# A helical minibinder on a TIGR03067 domain

The binder covered a patch of β-strands and a neighbouring loop on the target, a TIGR03067 domain-containing protein from Roseimicrobium. The starting design was a helical minibinder of 75 residues.

Target: MLRVLTFMVVATFLGMSQMSFAAPPSGDLTLMEGTWKVKYGEKGNKPLTTDQLRAMSIRITGPLFAILINGKVETAGLLRLDSSKEPKQLRMESPDGQKAALGIYKFETSELRFCWDNSPGKRPATFSGVNEKGSLIYLRLVKATP

Starting binder: MNALKNFFKFFGVSPKEALKKLKELAKSKNPKDRRIAENFLKVAIFVAEVSPDVDEEEKELLKEVKKIKEEFRKQ

Computed backbone of the complex, before any changes:
């Protein structure tokens, strides 16, 4: 499950000295708080199917995230943001600090858009789940009604 | 269905081995190791909280995780 977050651990060996990426919690994390459903997405150079969209949700609580498929946690870890960049940056870290997926995010209208690259050390430049390697994931998220 | 057990497989071959390794990291003199243990404990508890189906074996595993976290806090 957690192994779908494939990446090399850079922050672990630099964690105490990389204060710029350990910046104070972003106000955007507060806006991300809660459960999100997937309105539209792309993975492996293909749109997610209707069944896949319905099955997936993301729960965010503080810096903790979980991606659920049919109510079952598929992966979980730590979510870190850098809202000072354009596009704004996200980082999904494994709990042991050995893996990270790098991405971008934005709030647009009533949606939260995530895009990340499962290739180690790569970050997408645009909000698209299509690239030559098929390594991108793009999600348009809407907050689930309580 | 066994989200917490699957989560621990990433850390070791079995929940018992994973708990042993977490205890060792939590007591380590290296602050990096203690931070890894702390993050792992936080995520493990979170996974259990968001999972809809927690069986009796997973409830016992969660008790052990919380026990390690409490021992960590006392240090």
């Amino acid at each position: 499950m957690l192994r779908v977050l494939t990446f090399m651990v850079v922050a672990t060996f630099l964690g105490m000295s990389q204060m710029s990426f350990a910046a104070p919690p972003s106000g955007d994390l507060t806006l991300m708080e809660g459960t999100w459903k997937v309105k539209y997405g792309e993975k492996g150079n293909k749109p997610l199917t209707t069944d896949q969209l319905r099955a997936m949700s993301i729960r965010i609580t503080g810096p903790l995230f979980a991606i659920l498929i049919n109510g079952k946690v598929e992966t979980a870890g730590l979510l870190r943001l850098d809202s000072s960049k354009e596009p704004k940056q996200l980082r999904m870290e494994s709990p042991d600090g050995q893996k990270a997926a790098l991405g971008i995010y934005k709030f647009e209208t009533s949606e939260l858009r995530f895009c990340w690259d499962n290739s180690p050390g790569k970050r997408p430049a645009t909000f698209s789940g299509v690239n030559e390697k098929g390594s991108l994931i793009y999600l348009r998220l809407v907050k689930a009604t309580p | 269905m066994n989200a917490l057990k699957n989560f621990f497989k990433f850390f070791g071959v079995s929940p018992k081995e994973a708990l042993k390794k977490l205890k060792e990291l939590a007591k380590s003199k290296n602050p990096k190791d203690r931070r890894i243990a702390e993050n792992f404990l936080k995520v493990a508890i979170f996974v259990a909280e968001v999972s809809p189906d927690v069986d009796e074996e997973e409830k016992e595993l969660l008790k052990e995780v919380k026990k390690i976290k409490e021992e960590f806090r006392k240090q």

The target's strands presented nonpolar side chains, including Leu64, Ala66, Val73 and Leu78, alongside Arg59 and Thr61, while its loop supplied Pro95 and Asp96. The binder's third helix lay across this surface, with the first helix beside it.

All structures here were predicted, and every outcome was computed from their interfaces rather than measured. Each mutant carried two substitutions in the binder and was compared with the baseline, the best design up to that point.

## The target's loop and the binder's periphery

Lys32Leu with Phe40Trp was predicted to be deleterious. Binder position 32 made no stable contact either way. Phe40 had rested on the target's Pro95, and tryptophan also reached Asp96. The larger ring may have fitted the loop poorly, although its effect could not be separated from the loss of the lysine.

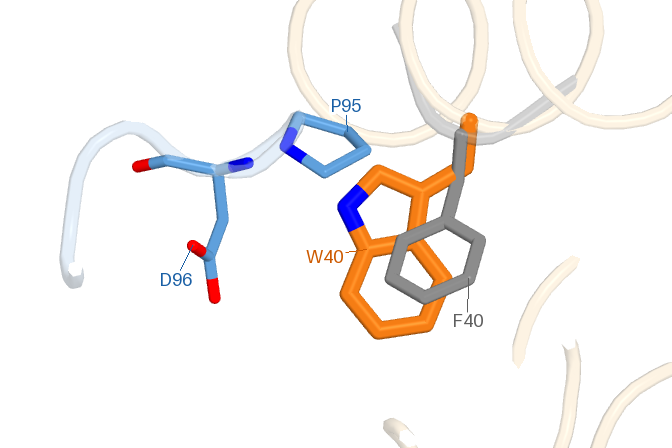
Phe40Trp beside the target's Pro95 and Asp96, with the old side chain gray, the new one orange and target residues blue. Here and below, any dashes link polar atoms that lie close in one sampled model; the text follows the consensus of the predictions, so the two can differ.

Met1Ser with Glu24Arg scored above the starting design and became the baseline. The binder's Met1 had only grazed the target's Lys72, serine made no lasting contact, and position 24 in the second helix stayed off the interface. The contacts did not explain the gain.

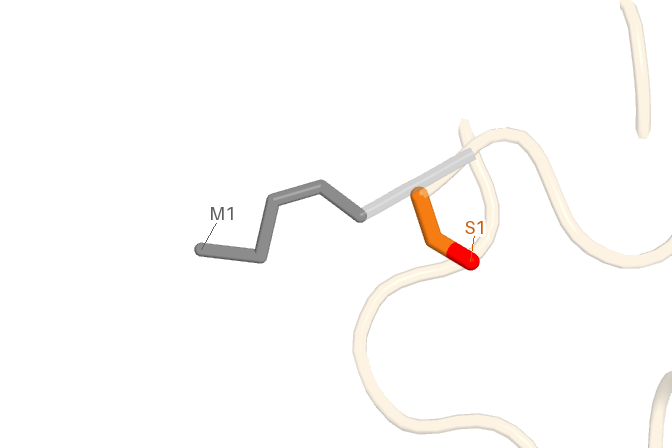
Met1Ser, with no target residue near enough to draw.

For Lys32Gly with Ile36Leu, the predicted effect was negative. Leucine lay against the target's Asp96 as isoleucine had, while glycine gave up a faint contact with the target's Gly15. Glycine tends to destabilize helices and may have loosened the third one.

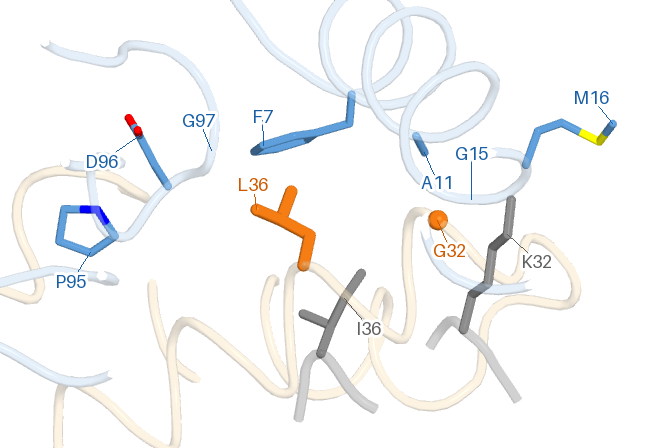
Ile36Leu and Lys32Gly with the target's Phe7, Ala11, Gly15, Met16, Pro95, Asp96 and Gly97.

## The strands around the target's Arg59

Val50His with Ser51Val scored far below the baseline. At the end of the third helix, Val50 had brushed the target's Arg59, Ala66, Leu68 and Val73. Histidine lay against Arg59 and hydrogen-bonded to it, but left the nonpolar residues, and binder position 51 lost its light touch on Val73. A polar ring perhaps suited this partly hydrophobic spot poorly.

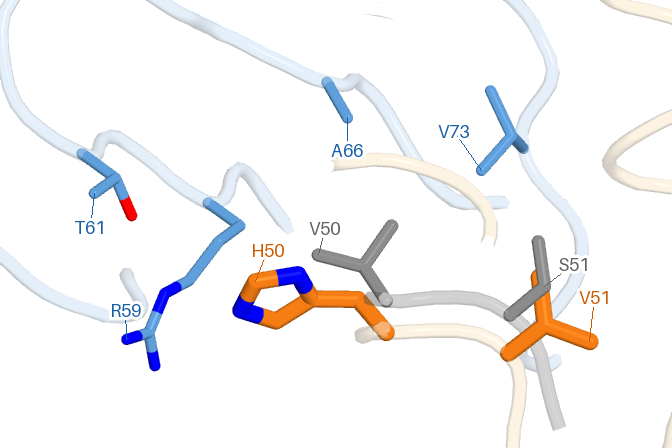
Val50His and Ser51Val near the target's Arg59, Thr61, Ala66 and Val73.

Asn6Asp with Phe46Leu was predicted to be neutral, so the baseline stood. Binder position 6 had no regular partner. Phe46 had spanned the target's Arg59, Thr61, Leu64, Phe65 and Ala66. Leucine let go of Arg59 and Thr61 but kept the hydrophobic residues, and the binder's Val50 settled against the target's Leu68, possibly compensating.

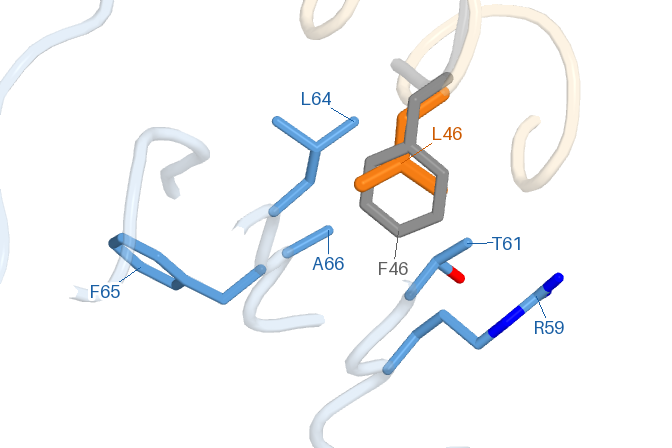
Phe46Leu with the target's Arg59, Thr61, Leu64, Phe65 and Ala66.

Phe10Lys with Val50Leu was predicted to be beneficial, and both were carried forward. In the first helix, Phe10 had been in marginal contact with the target's Thr75 and Asp96, whereas lysine donated a hydrogen bond to the backbone of Glu74. The binder's Leu50 pressed against the target's Arg59 and Val73, which valine had only skimmed. Either change could have supplied the gain.

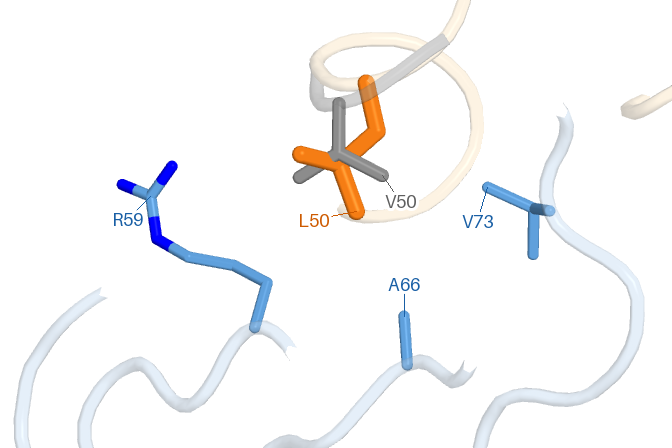
Val50Leu beside the target's Arg59, Ala66 and Val73.

Asn39Asp with Leu50Tyr scored below this new baseline. Aspartate retained asparagine's contact with the target's Leu78 and added a salt bridge to Arg80. Tyrosine hydrogen-bonded to the target's Arg59 but lost Val73, much as histidine had. The new polar bonds may not have repaid the cost of shedding water and giving up hydrophobic packing.

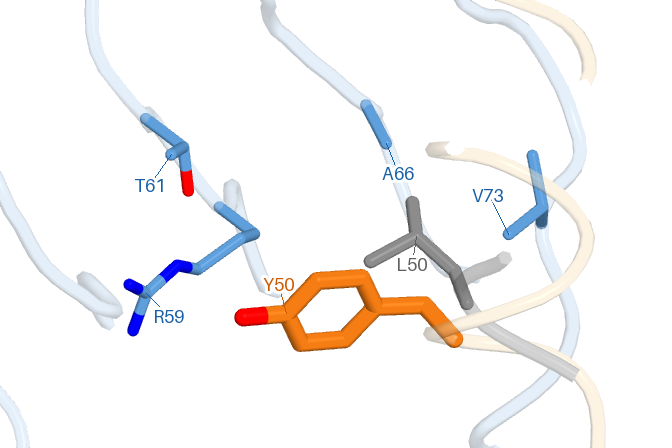
Leu50Tyr among the target's Arg59, Thr61, Ala66 and Val73.

## The third helix from the target's Leu78 to its Val73

Asn39Trp with Phe46Leu was predicted to be strongly deleterious. The mutant could not be placed reliably on the target, so its contacts were unknown. Because Phe46Leu had been tolerated earlier, the likelier cause was tryptophan, whose bulk may not have fitted where asparagine met the target's Leu78.

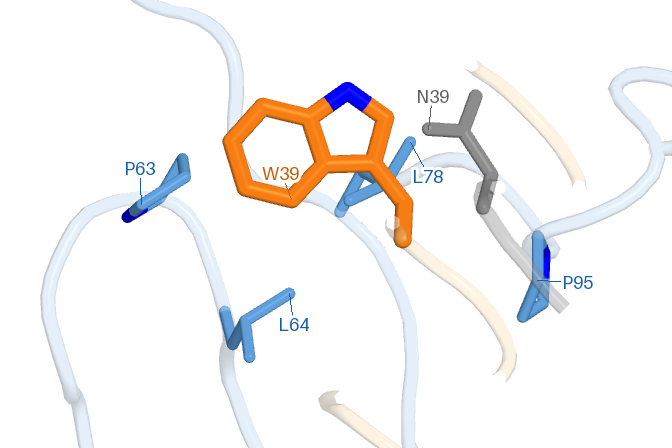
Asn39Trp with the target's Pro63, Leu64, Leu78 and Pro95.

Combining Phe46Leu with Leu50Met had a negative predicted effect. The binder's Leu46 no longer reached the target's Arg59, and its Met50 kept Arg59 but traded Val73 for Leu68. The binder's Lys42 also came to rest on the target's Leu64. Flexible methionine may have filled the space by Val73 less well than branched leucine.

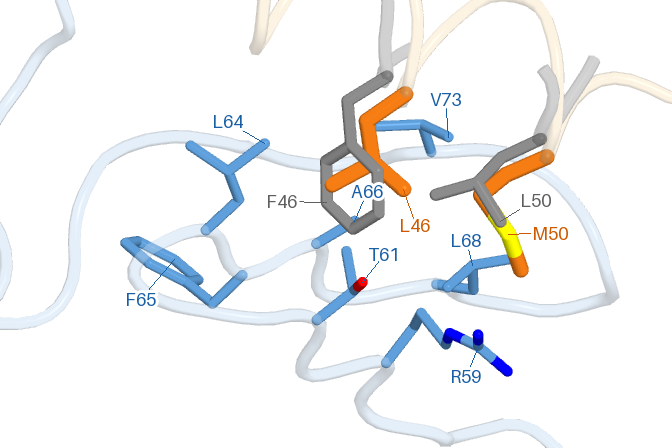
Phe46Leu and Leu50Met with the target's Arg59, Thr61, Leu64, Phe65, Ala66, Leu68 and Val73.

Asn39Gln with Ser51Asn also scored below the baseline. Glutamine stayed on the target's Leu78. Where serine had hardly met Val73, the binder's Asn51 hydrogen-bonded to the backbone of the target's Gly71 and Val73 and leaned on Lys72. These added contacts offered no clear reason for the decline.

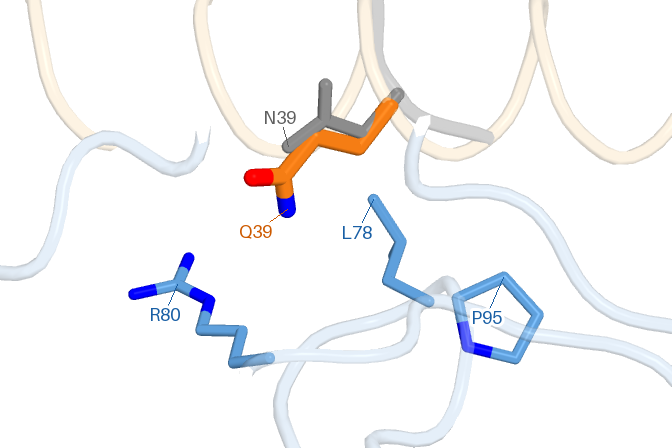
Asn39Gln near the target's Leu78, Arg80 and Pro95, with the old binder superimposed on the new pose.

## The target's Pro95 and the binder's position 50

The predicted effect of Leu25Met with Phe40Met was positive, and this mutant became the baseline. Position 25 in the second helix made no persistent contact. The binder's Met40 covered the target's Asp96 as well as Pro95, its Phe11 and Asn39 closed onto Pro95, and its Val43 lost contact with Leu78. Tryptophan had reached Asp96 too, so any advantage of methionine may have come from a pliable chain that let its neighbours approach. A contribution from Met25 remained possible.

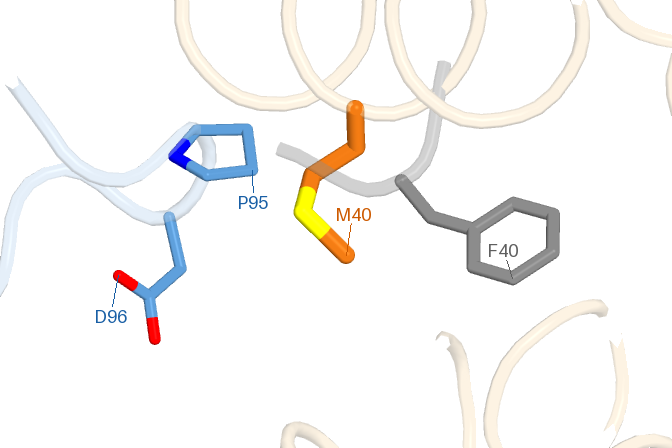
Phe40Met against the target's Pro95 and Asp96.

Phe11Val with Leu50Met was predicted to be deleterious. Phe11 had covered the target's Pro95 and Asp96, but valine held neither, and the binder's Asn39 also left Pro95. Methionine kept the target's Arg59 and exchanged Val73 for Ala66. Both ends of the interface thus lost packing, and either could have mattered.

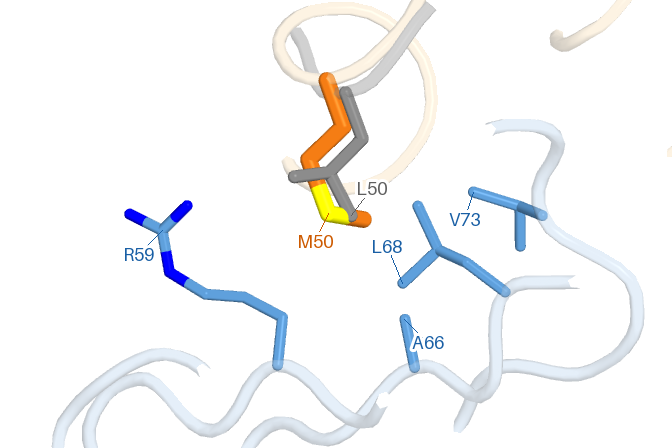
Leu50Met with the target's Arg59, Ala66, Leu68 and Val73.

Asn30Asp with Leu50Val scored level with the baseline and was not kept. Position 30 sat in a binder loop without a stable target contact. Valine retained the target's Arg59 but not Val73, and the binder's Phe11 slipped off Pro95. Neither lost contact therefore seemed essential, and the earlier gain may have owed more to Lys10 than to Leu50.

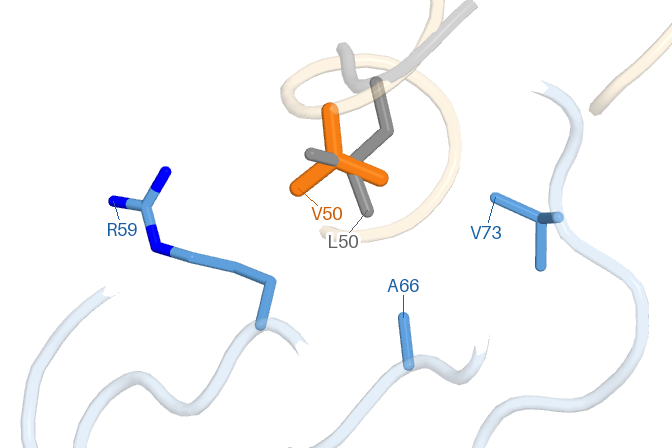
Leu50Val beside the target's Arg59, Ala66 and Val73.

## The target's Leu64 and the first helix's contacts

Phe46Leu with Arg73Leu was predicted to be neutral. The binder's position 73, in the fourth helix, stayed clear of the target, and its Leu46 held only the target's Thr61 and Leu64. The binder's Leu50 gained Leu68 on the target, while its Phe11 and Val47 lost Pro95 and Val73, respectively. The interface apparently absorbed this rearrangement.

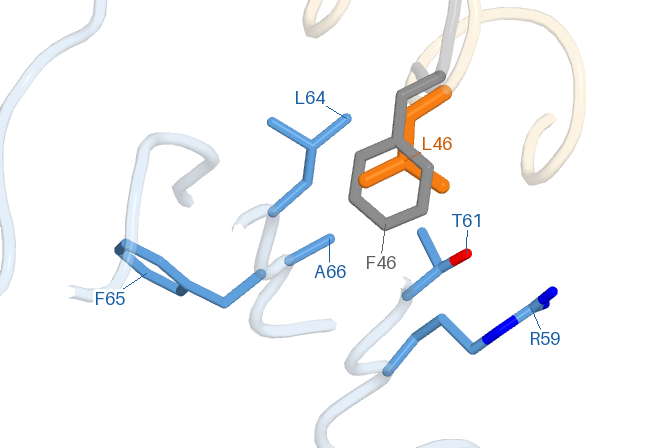
Phe46Leu over the target's Arg59, Thr61, Leu64, Phe65 and Ala66.

The binder's Phe7His with Phe11Tyr scored below the baseline. Tyrosine preserved the contacts with the target's Pro95 and Asp96, but histidine only skimmed the proline on which Phe7 had rested. The binder's Lys42 gained the target's Leu64. Proline packs well against aromatic faces, and a smaller, more polar ring may have been a poorer partner, though the tyrosine hydroxyl could also have carried a cost.

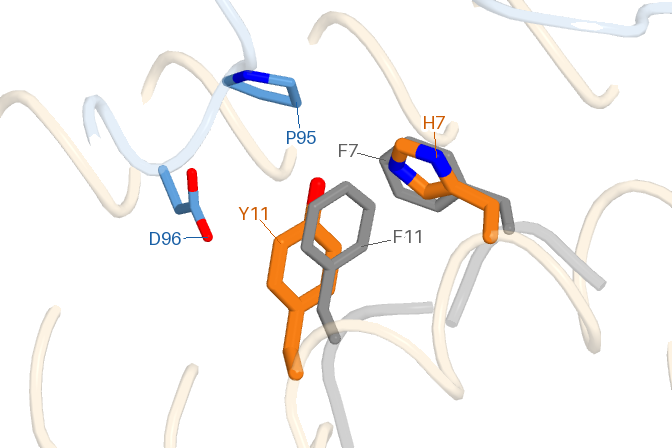
Phe11Tyr and Phe7His around the target's Pro95 and Asp96.

Lys42Ala with Glu56Lys had no appreciable predicted effect. Lysine and alanine alike only brushed the target's Leu64, and position 56 in the binder's fourth helix had no stable partner. Neither side chain appeared to support the interface much.

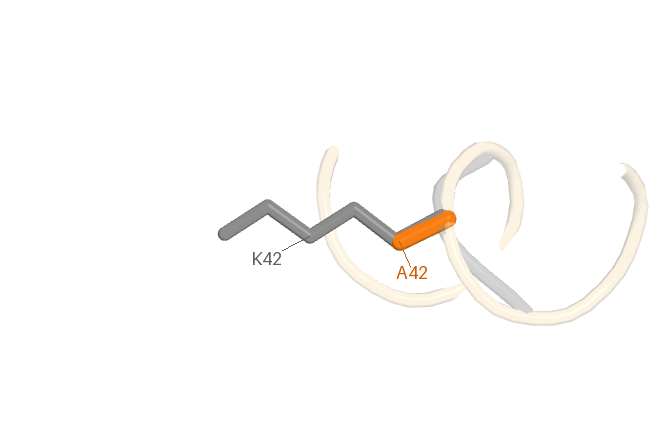
Lys42Ala, with no target residue within drawing range.

Lys9Ala with Phe46Leu scored about the same as the baseline, which was retained. Binder position 9 remained off the interface. Leucine kept only the target's Leu64, while the binder's Lys42 and Leu50 gained Leu64 and Leu68, respectively. Neighbouring side chains may again have made up for the missing ring.

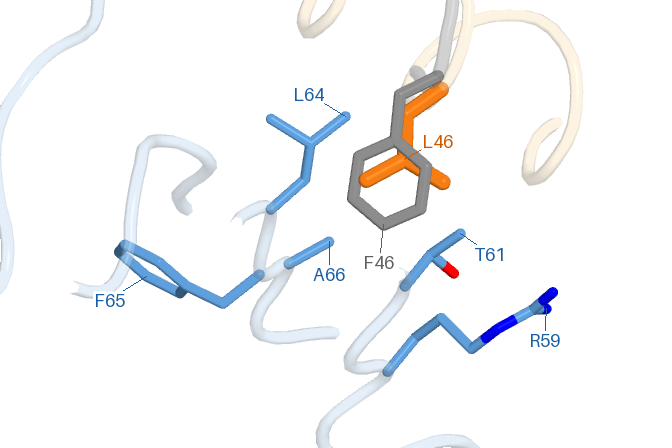
Phe46Leu alongside the target's Arg59, Thr61, Leu64, Phe65 and Ala66.

Phe7Trp with Phe46Glu had a large negative predicted effect. Tryptophan stayed on the target's Pro95, although the binder's Phe11 lost it. Glutamate hydrogen-bonded to the target's Thr61 and touched Leu64, but gave up Arg59, Phe65 and Ala66. Leucine had been tolerated with similarly reduced contact, so a charge on this hydrophobic patch was a plausible cause, with tryptophan possibly adding to it.

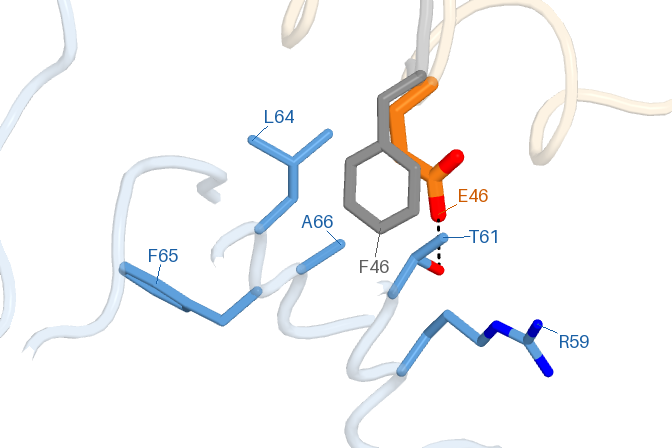
Phe46Glu with the target's Arg59, Thr61, Leu64, Phe65 and Ala66.

## The interface as a whole

The best design carried Met1Ser, Phe10Lys, Glu24Arg, Leu25Met, Phe40Met and Val50Leu. It scored far above the starting design, and its interface was predicted with confidence.

Final binder: SNALKNFFKKFGVSPKEALKKLKRMAKSKNPKDRRIAENMLKVAIFVAELSPDVDEEEKELLKEVKKIKEEFRKQ

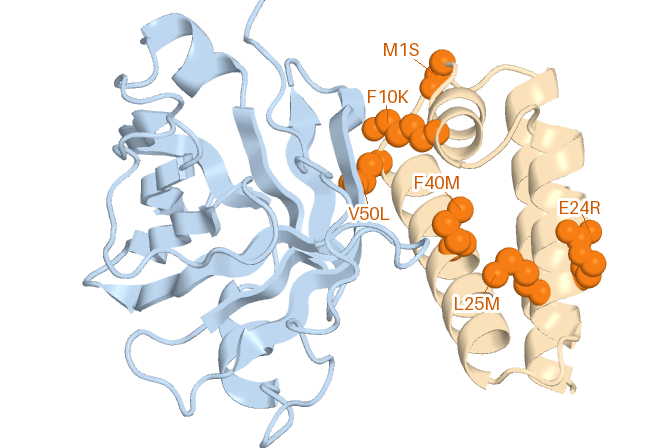
The final complex, with the target pale blue, the binder pale orange and the side chains that differ from the start as orange spheres.

On the target's strands, the predictions favored nonpolar side chains from the third helix. Binder position 46 needed a hydrophobic residue over the target's Leu64, with phenylalanine covering the most and leucine often tolerated. Position 50 suited leucine or valine beside the target's Arg59. The binder's Val43 lay on the target's Ala76, Gly77 and Pro95, and its Val47 on Val73, though neither valine was varied.

Around the target's Pro95 and Asp96, the predictions favored phenylalanine at binder positions 7 and 11, isoleucine at 36 and methionine at 40. They also favored Asn39 by the target's Leu78 and Lys10 reaching the backbone of the target's Glu74.

Since substitutions came in pairs, these preferences were inferences, as were the features to avoid: a negative charge at binder position 46, tryptophan at 39 or 40, glycine at 32, and histidine, tyrosine or methionine at 50. New hydrogen bonds and salt bridges did not reliably improve predicted binding, particularly where they displaced nonpolar contact.